Fitting a nanobody to an acidic helical surface on MACF1

A protein surface that mixes carboxylates with hydrocarbon poses an awkward chemical problem. Covering its nonpolar side chains is favorable, but doing so can also strip water from the charged groups beside them, which then need new partners. The site considered here is of that kind, with aspartates and a glutamate set among valines, leucines and a phenylalanine on helices. It belongs to microtubule-actin cross-linking factor 1 (MACF1), isoforms 6/7-like isoform X1, from the snail Biomphalaria glabrata.

The target sequence, which may be one domain of the full protein: MSKDIRLMAEARDKNLTTALKLSERFYDMSVDVMSGLRDLKDCMYNQELPGLDPEAIKEQQAELAGFKKELEKARELVGECRQIGHDLSNVCGQSGAIEIQKQMEDLSHMTDEVNDKIRDRGDELRGAFQHADHFKKLVDIFQQHSNSQLIQSINSWLPQAEHQLALMKQPSPDPNTLQRQIEELKMSIE

The starting binder, a nanobody of 126 residues: QVQLVESGGGLVQAGGSLRLSCAASGLSLSYYNTAWFRRAPGKEREFVAAIYARDGGTYYADSVKGRFTISRDHAKNTVSLQMNSLRPEDTAVYYCAAYASRRLGRVRDQESYEYWGQGTRVTVSA

Backbone model:
């Protein structure tokens, strides 16, 4: 009789000790994960506008890749929290299980919010890069075209100028005619 | 450059008290989770206490709960460890460590920490 009561008391003590260890582990980990997620979220809200230069945007994309890596760490830790929370729910009452579920929902919600911000930033930087890269290519094409047009103008102008100078080797002795010859030369060379 | 410099170690009798200090330069403790770790002779380095950057929340190893208090001073950019009711098993080299609070990690895991001090020796005599 007293042995059975003592065994029941020992079983209850073991169960409470197990629940305490799981509870401490669950909440310690969830505090760490939530703290990191909140600071990562703050970083995402304080991001600078996309750069105007493709190289500056590439640097911003590299920074975003670092944030994605931290989010992957968070997903792993949330997964561990979920498993511990499940084990804890099996050894606590219904109100305790509901509280654990609420904590897991808060972690999942924060993780999803950070993920959404990272995805939106990725889309923003991708669009900005396409525009900056397209603009840079147009400027390069315009410079090449302008240089080509300048060379063609010089090549076409030189024979015309040489021809008009040859015509002026025989100047008229008449002042009025000579004046016209001078003006015709000016017009031909532009 | 980041630098963490511990001070305040020494020899103390069991039951006594010491206060360790860690001065940070090259970083603001407002953005870094900070912790104290310790290594006893012949043992692995172990977690002692941490303080979170965001809210100043604290976390303690079970072996030091109720005896040790971690705190920080934003004006001096220092983190301190008040050690009371010291025991011979608290004898160790104590290290200050920090990691950026935006990084995902666990404050009790030494692998989370980016920066480490040189350590300060605490000896507790029987």
């Amino acid at each position: 009789m007293s042995k059975d009561i003592r065994l029941m008391a020992e079983a209850r003590d073991k169960n409470l000790t197990t629940a305490l260890k799981l509870s401490e582990r669950f909440y310690d980990m969830s505090v760490d994960v939530m703290s990191g997620l909140r600071d990562l979220k703050d970083c995402m809200y304080n991001q600078e506008l996309p750069g105007l230069d493709p190289e500056a945007i590439k640097e911003q994309q590299a920074e975003l890749a670092g944030f994605k890596k931290e989010l992957e760490k968070a997903r792993e830790l949330v997964g561990e929290c979920r498993q511990i929370g499940h084990d804890l729910s099996n050894v606590c009452g219904q109100s305790g299980a509901i509280e654990i579920q609420k904590q897991m929902e808060d972690l999942s919600h924060m993780t999803d919010e950070v993920n959404d911000k990272i995805r939106d930033r990725g889309d923003e930087l991708r669009g900005a890069f396409q525009h900056a890269d397209h603009f840079k290519k147009l400027v390069d094409i315009f410079q090449q075209h302008s240089n080509s047009q300048l060379i063609q103008s010089i090549n076409s102008w030189l024979p015309q100028a040489e021809h008009q100078l040859a015509l002026m080797k025989q100047p008229s002795p008449d002042p009025n005619t000579l004046q016209r010859q001078i003006e015709e030369l000016k017009m031909s060379i532009e | 450059q980041v630098q963490l410099v511990e001070s305040g170690g020494g020899l103390v009798q069991a039951g006594g008290s010491l206060r360790l200090s860690c001065a940070a330069s090259g970083l603001s403790l407002s953005y870094y989770n900070t912790a104290w770790f310790r290594r006893a002779p012949g043992k692995e380095r172990e977690f002692v206490a941490a303080i979170y950057a965001r809210d100043g929340g604290t976390y303690y190893a079970d072996s030091v709960k109720g005896r040790f208090t971690i705190s920080r001073d934003h004006a001096k950019n220092t983190v301190s460890l008040q050690m009371n009711s010291l025991r011979p098993e608290d004898t160790a080299v104590y290290y200050c460590a920090a990691y950026a609070s935006r990084r995902l990690g666990r404050v009790r895991d030494q692998e989370s920490y980016e920066y480490w001090g040189q350590g300060t020796r605490v000896t507790v005599s029987a």

Every structure and binding outcome here comes from computation rather than experiment. Residues are numbered sequentially along each chain, without an antibody numbering scheme. Edits are always to the binder, and each variant is built from and compared with the parent sequence, meaning the best design so far.

At the start, the nanobody uses two loops. In CDR2, Y52 lies against target V31, D32 and S35, R54 reaches target R38, D39 and D42, and Y59 hydrogen bonds to target D28. In CDR3, S101 and R102 meet target D39, R103 and L104 sit around target E70, and R106 and V107 engage target D32.

The first variant combines R54->S with R102->Y, and what the pair does to predicted binding is strengthen it. Serine at 54 gives up salt bridges to target D39 and D42 and only grazes the surface. At 102, arginine touched target D39 and C43, while tyrosine keeps both and extends over L40, F67 and E70. Binder S101 also settles against target D39. An aromatic ring plausibly suits this partly nonpolar patch, though a double edit cannot assign the credit. Both edits go into the parent sequence.

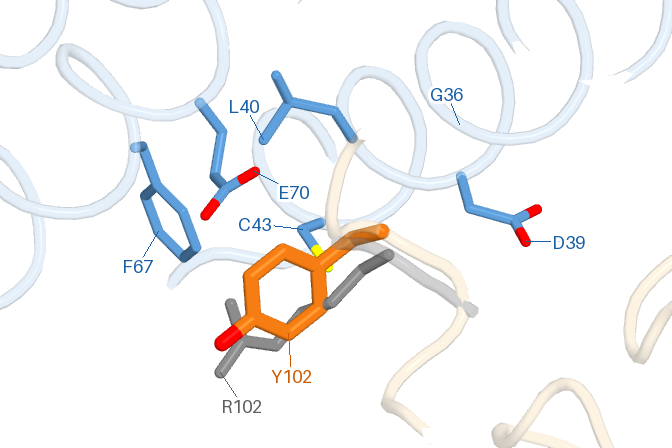
R102->Y beside target G36, D39, L40, C43, F67 and E70, with the old side chain in gray, the new one in orange and target residues in blue. In every panel, a dashed line is a polar contact in that particular model; some don't hold up in repeat predictions, and the text doesn't count them.

Pairing R103->W with L104->F yields a binder that is predicted to grip the target far less firmly than the parent sequence. Binder R103 had formed a salt bridge with target E70, and L104 had nestled among target V33, G36, E70, K73, A74 and L77. The variant has no reliable bound structure, so the lost charge, the added bulk or both could be responsible. Neither edit is kept.

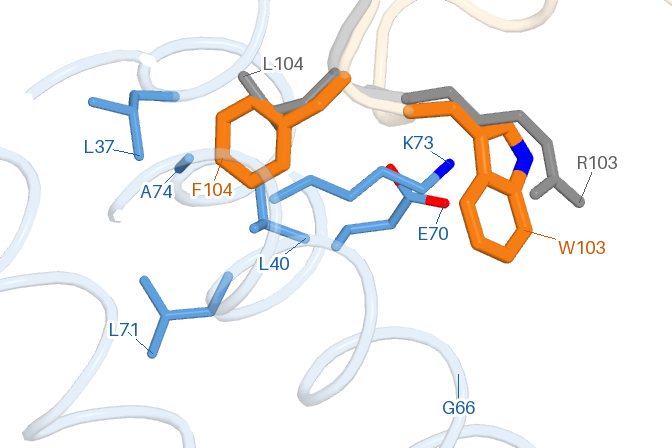
R103->W and L104->F laid onto the parent's pose, with target L37, L40, G66, E70, L71, K73 and A74.

From what the model says, Y52->R likely diminishes binding. Arginine replaces the tyrosine's hydrogen bond to target D32 with a salt bridge, and binder S54 gains a hydrogen bond to target S35. However, the contact with target V31 disappears, and binder Y59 lets go of target D28. Matching a charge apparently does not repay those losses, and tyrosine stays.

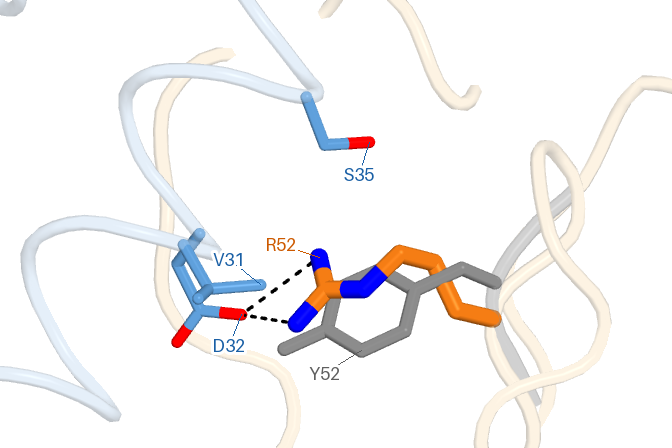
Y52->R beside target V31, D32 and S35.

If we introduce Y52->N, what we expect to see is much looser binding. The model can no longer place the nanobody with confidence. Asparagine can form hydrogen bonds, but it is probably too short to reach target D32 while covering V31 and S35 as tyrosine does. The edit is dropped.

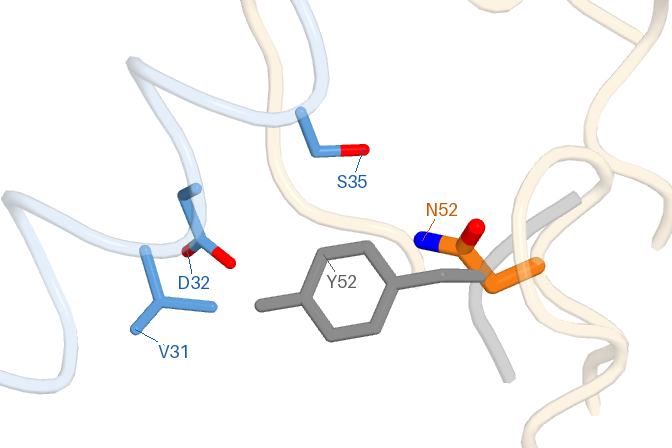
Y52->N with target V31, D32 and S35.

The computed effect of L104->Y together with R108->N, judged against the parent sequence, is a large reduction in binding. One edit puts a big ring where leucine fitted among target G36, A74 and their neighbors, and the other removes a CDR3 salt bridge to target D28. With no dependable pose to inspect, their contributions cannot be separated here. Both are discarded.

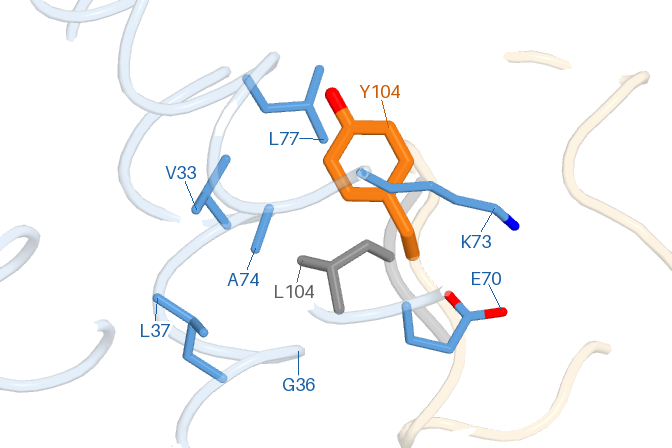
L104->Y laid onto the parent's pose, among target V33, G36, L37, E70, K73, A74 and L77.

On this prediction, Y52->F would make binding much weaker. The ring still rests on target V31, D32 and S35, but without its hydroxyl it cannot hydrogen bond to D32. Binder Y59 also shifts from target D28 to V31, losing its own hydrogen bond. Taken with the arginine and asparagine variants, this suggests that position 52 needs both a ring and a polar tip. The parent sequence keeps Y52.

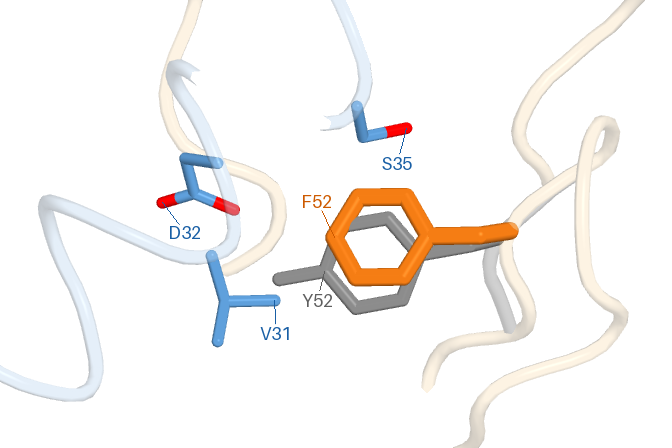
Y52->F next to target V31, D32 and S35.

What S101->T and Y102->R together do to modelled binding is weaken it. In the parent sequence, S101 hydrogen bonds to target D39 and Y102 covers the patch around target L40 and F67. The variant docks differently, with T101 against target N46 and R102 making a backbone hydrogen bond to target Q47 and a salt bridge to E48. These new polar contacts seem a poor exchange for the original ones, and neither edit is carried forward.

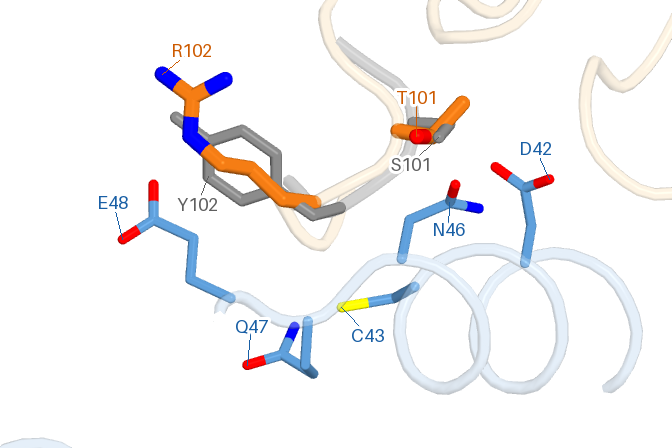
S101->T and Y102->R, with the parent laid onto the new pose near target D42, C43, N46, Q47 and E48.

V107->W yields a binder expected to hold the target far less firmly than the parent sequence does. Valine hydrogen bonds to target D32 through its backbone, which tryptophan could do in principle, yet no convincing complex emerges. The large indole may keep the loop from sitting close enough. The edit is set aside.

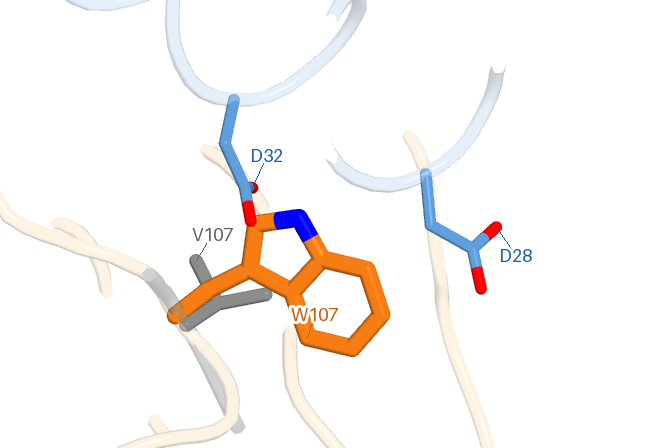
V107->W laid onto the parent's pose, with target D28 and D32.

According to the model, V107->I likely enhances binding. Isoleucine preserves the backbone hydrogen bond to target D32 and adds packing against that residue. It branches near the backbone as valine does and is just one carbon larger, so it probably fills a small gap that could not hold tryptophan. I107 joins the parent sequence.

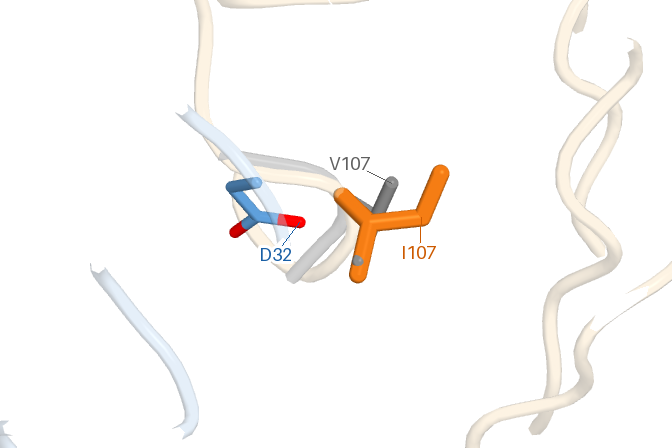
V107->I beside target D32.

If we introduce S54->R, what we see in the prediction is roughly steady binding. Serine hardly reaches target S35 and D39, whereas the restored arginine lies along target R38 and forms salt bridges with D39 and D42. Such pairs can bring little net gain when the cost of shedding water and immobilizing a long side chain offsets the attraction, which may be the case here. S54 stays, and the result points to Y102 as the likely source of the first variant's gain.

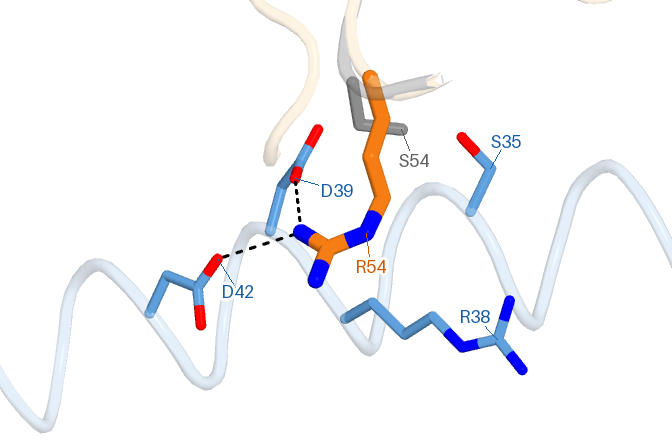
S54->R with target S35, R38, D39 and D42.

Judged against the parent sequence, the predicted effect of L104->H is a large reduction in binding. Leucine's neighbors include the nonpolar target residues V33, A74 and L77, and with histidine the model finds no trustworthy placement. A flat, polar ring is presumably a poor match for this spot in both shape and chemistry. The edit is not kept.

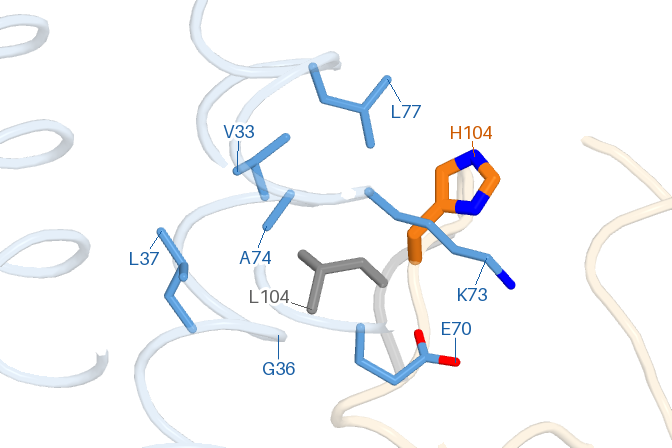
L104->H among target V33, G36, L37, E70, K73, A74 and L77.

On this prediction, L104->Y alone would make binding weaker. The nanobody adopts another pose, in which tyrosine lies on target D39, L40, F67 and E70, much of the patch that binder Y102 occupies in the parent sequence. The move suggests that the ring does not fit leucine's place near target G36 and A74. The parent sequence is unchanged.

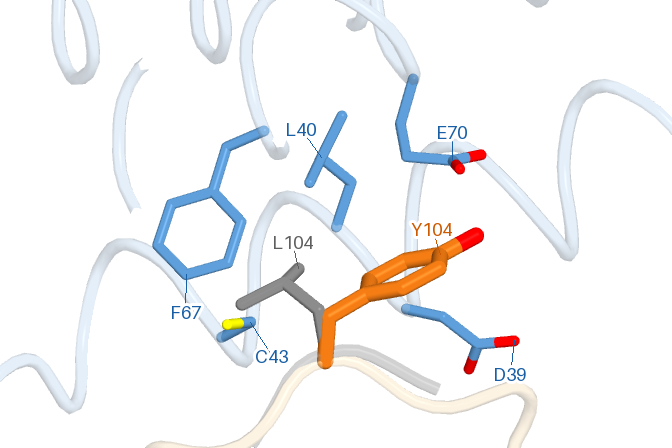
L104->Y, with the parent laid onto the new pose beside target D39, L40, C43, F67 and E70.

What L104->I does to computed binding is strengthen it. Isoleucine retains target G36, E70, K73 and A74, trades V33 and L77 for L37, and adds a backbone hydrogen bond to K73 alongside the one to E70. The two side chains are isomers, so the gain probably comes from shape, with the shifted branch seating both side chain and backbone more snugly. I104 enters the parent sequence.

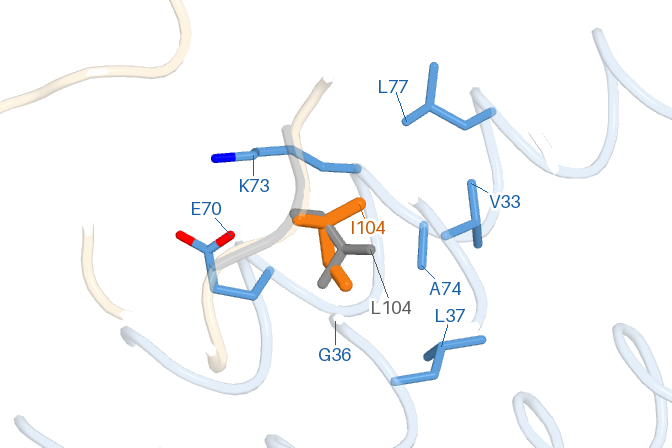
L104->I among target V33, G36, L37, E70, K73, A74 and L77.

On this new background, S54->R yields a binder predicted to grip the target about as firmly as the parent sequence. Arginine again replaces a glancing contact with salt bridges to target D39 and D42, while binder Y52 loses touch with target V31. The extra charge pairs still bring no clear benefit, so serine remains.

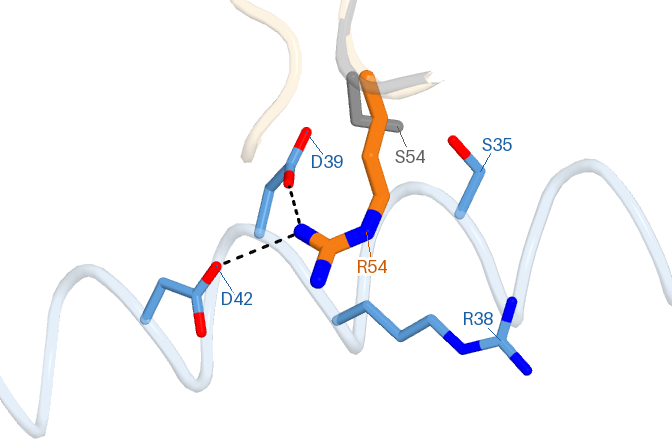
S54->R near target S35, R38, D39 and D42.

From what the model says, G105->Y likely has little effect on binding. Glycine at this CDR3 position only brushes target D32, and tyrosine does little more with D32 and K73. Binder R103 is no longer close to the like charge of target K73, but binder I104 loses its backbone hydrogen bond to that lysine. Those changes may cancel, and the glycine is retained.

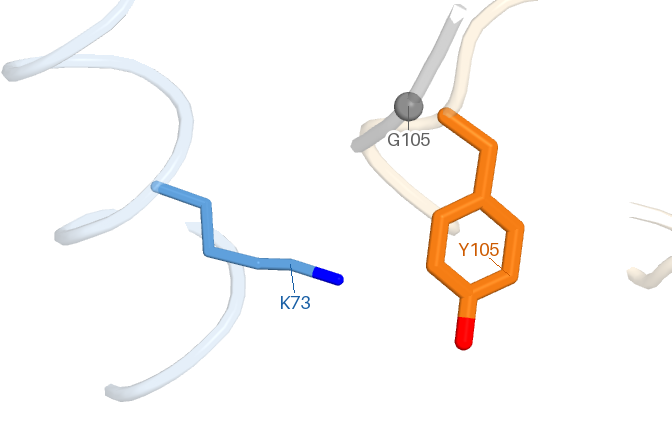
G105->Y beside target K73.

If we introduce Y31->K with R108->T, we can expect binding to stay about level. Binder position 31, in CDR1, has no consistent contact with the target as either residue. Threonine at 108 loses the salt bridge to target D28, which suggests that the bridge is dispensable, unless the lysine somehow compensates. Neither edit is adopted.

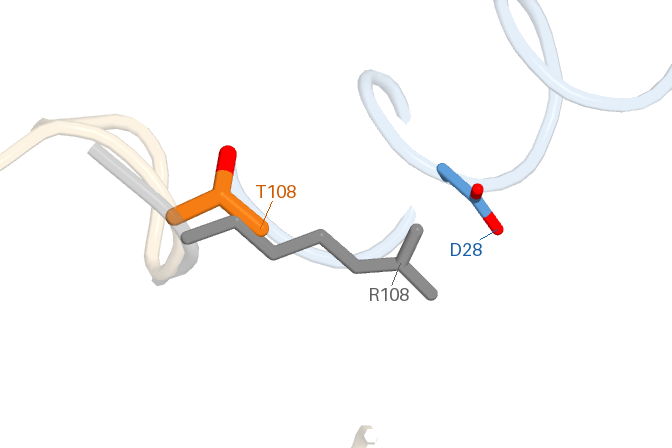
R108->T with target D28.

The modelled effect of S101->N plus I104->D, relative to the parent sequence, is a large reduction in binding. No credible pose remains. Aspartate would put a negative charge in isoleucine's largely nonpolar seat, next to target E70, and asparagine might disturb serine's hydrogen bond to target D39. Either could hurt, and this variant does not separate them. Both are rejected.

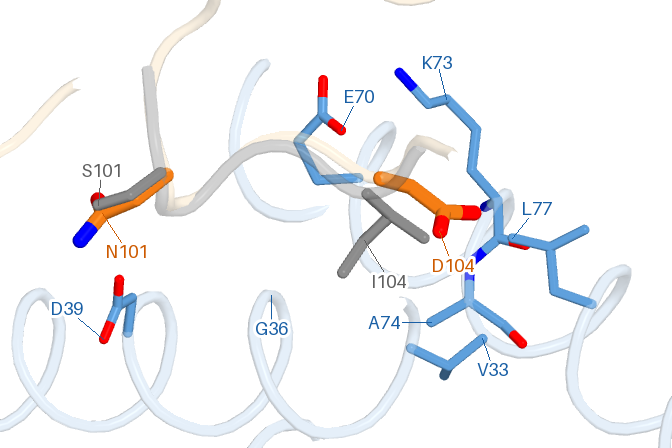
S101->N and I104->D laid onto the parent's pose, with target V33, G36, D39, E70, K73, A74 and L77.

On this prediction, Y31->K by itself would make binding little different. Neither side chain makes lasting contact with the target, and the edit is not kept. It now seems unlikely that the lysine was masking a serious loss from R108->T.

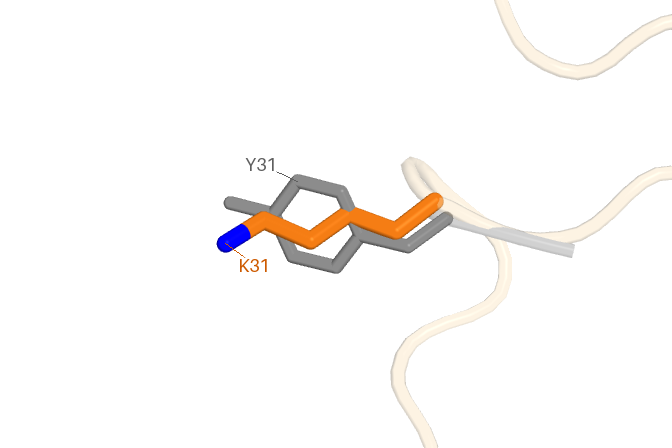
Y31->K, with no target residue close enough to be drawn.

The best design overall carries R54->S, R102->Y, L104->I and V107->I. It has a confidently modelled interface and is predicted to bind far better than the starting nanobody.

Its sequence: QVQLVESGGGLVQAGGSLRLSCAASGLSLSYYNTAWFRRAPGKEREFVAAIYASDGGTYYADSVKGRFTISRDHAKNTVSLQMNSLRPEDTAVYYCAAYASYRIGRIRDQESYEYWGQGTRVTVSA

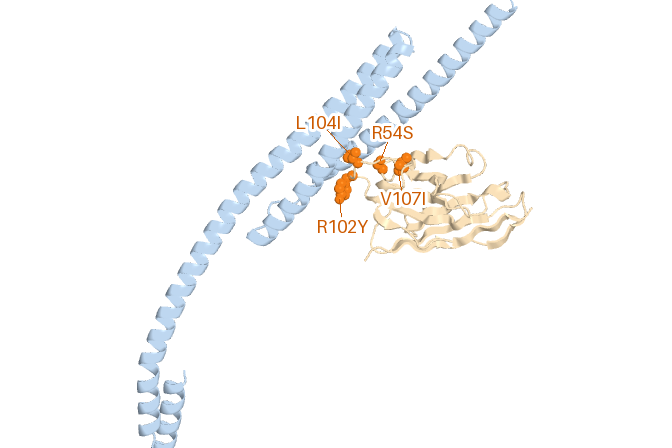
The whole final complex, with the target in pale blue, the binder in pale orange and the side chains that differ from the start as orange spheres.

Against this target, the predictions favor a closely fitted CDR3 supported by tyrosine at binder position 52, whose ring covers target V31 and S35 while its hydroxyl bonds to D32. At 104 they favor a branched aliphatic residue, isoleucine ahead of leucine, against target G36, L37 and A74. Tyrosine appears to suit 102, over target L40, C43 and F67, and isoleucine does best among the residues tried at 107. Around these, binder S101, R103 and R106 supply polar partners for target D39, E70 and D32 respectively, although none was edited alone.

The predictions disfavor rings at 104, tryptophan at 107, and giving up either the ring or the hydroxyl at 52. They are largely indifferent to the edits tried at 31, 54 and 105, and apparently to threonine at 108. Acidic as the surface is, adding an arginine to form salt bridges never improves predicted binding in these variants. The model instead favors side chains that fit the nonpolar patches while preserving hydrogen bonds to the carboxylates beside them.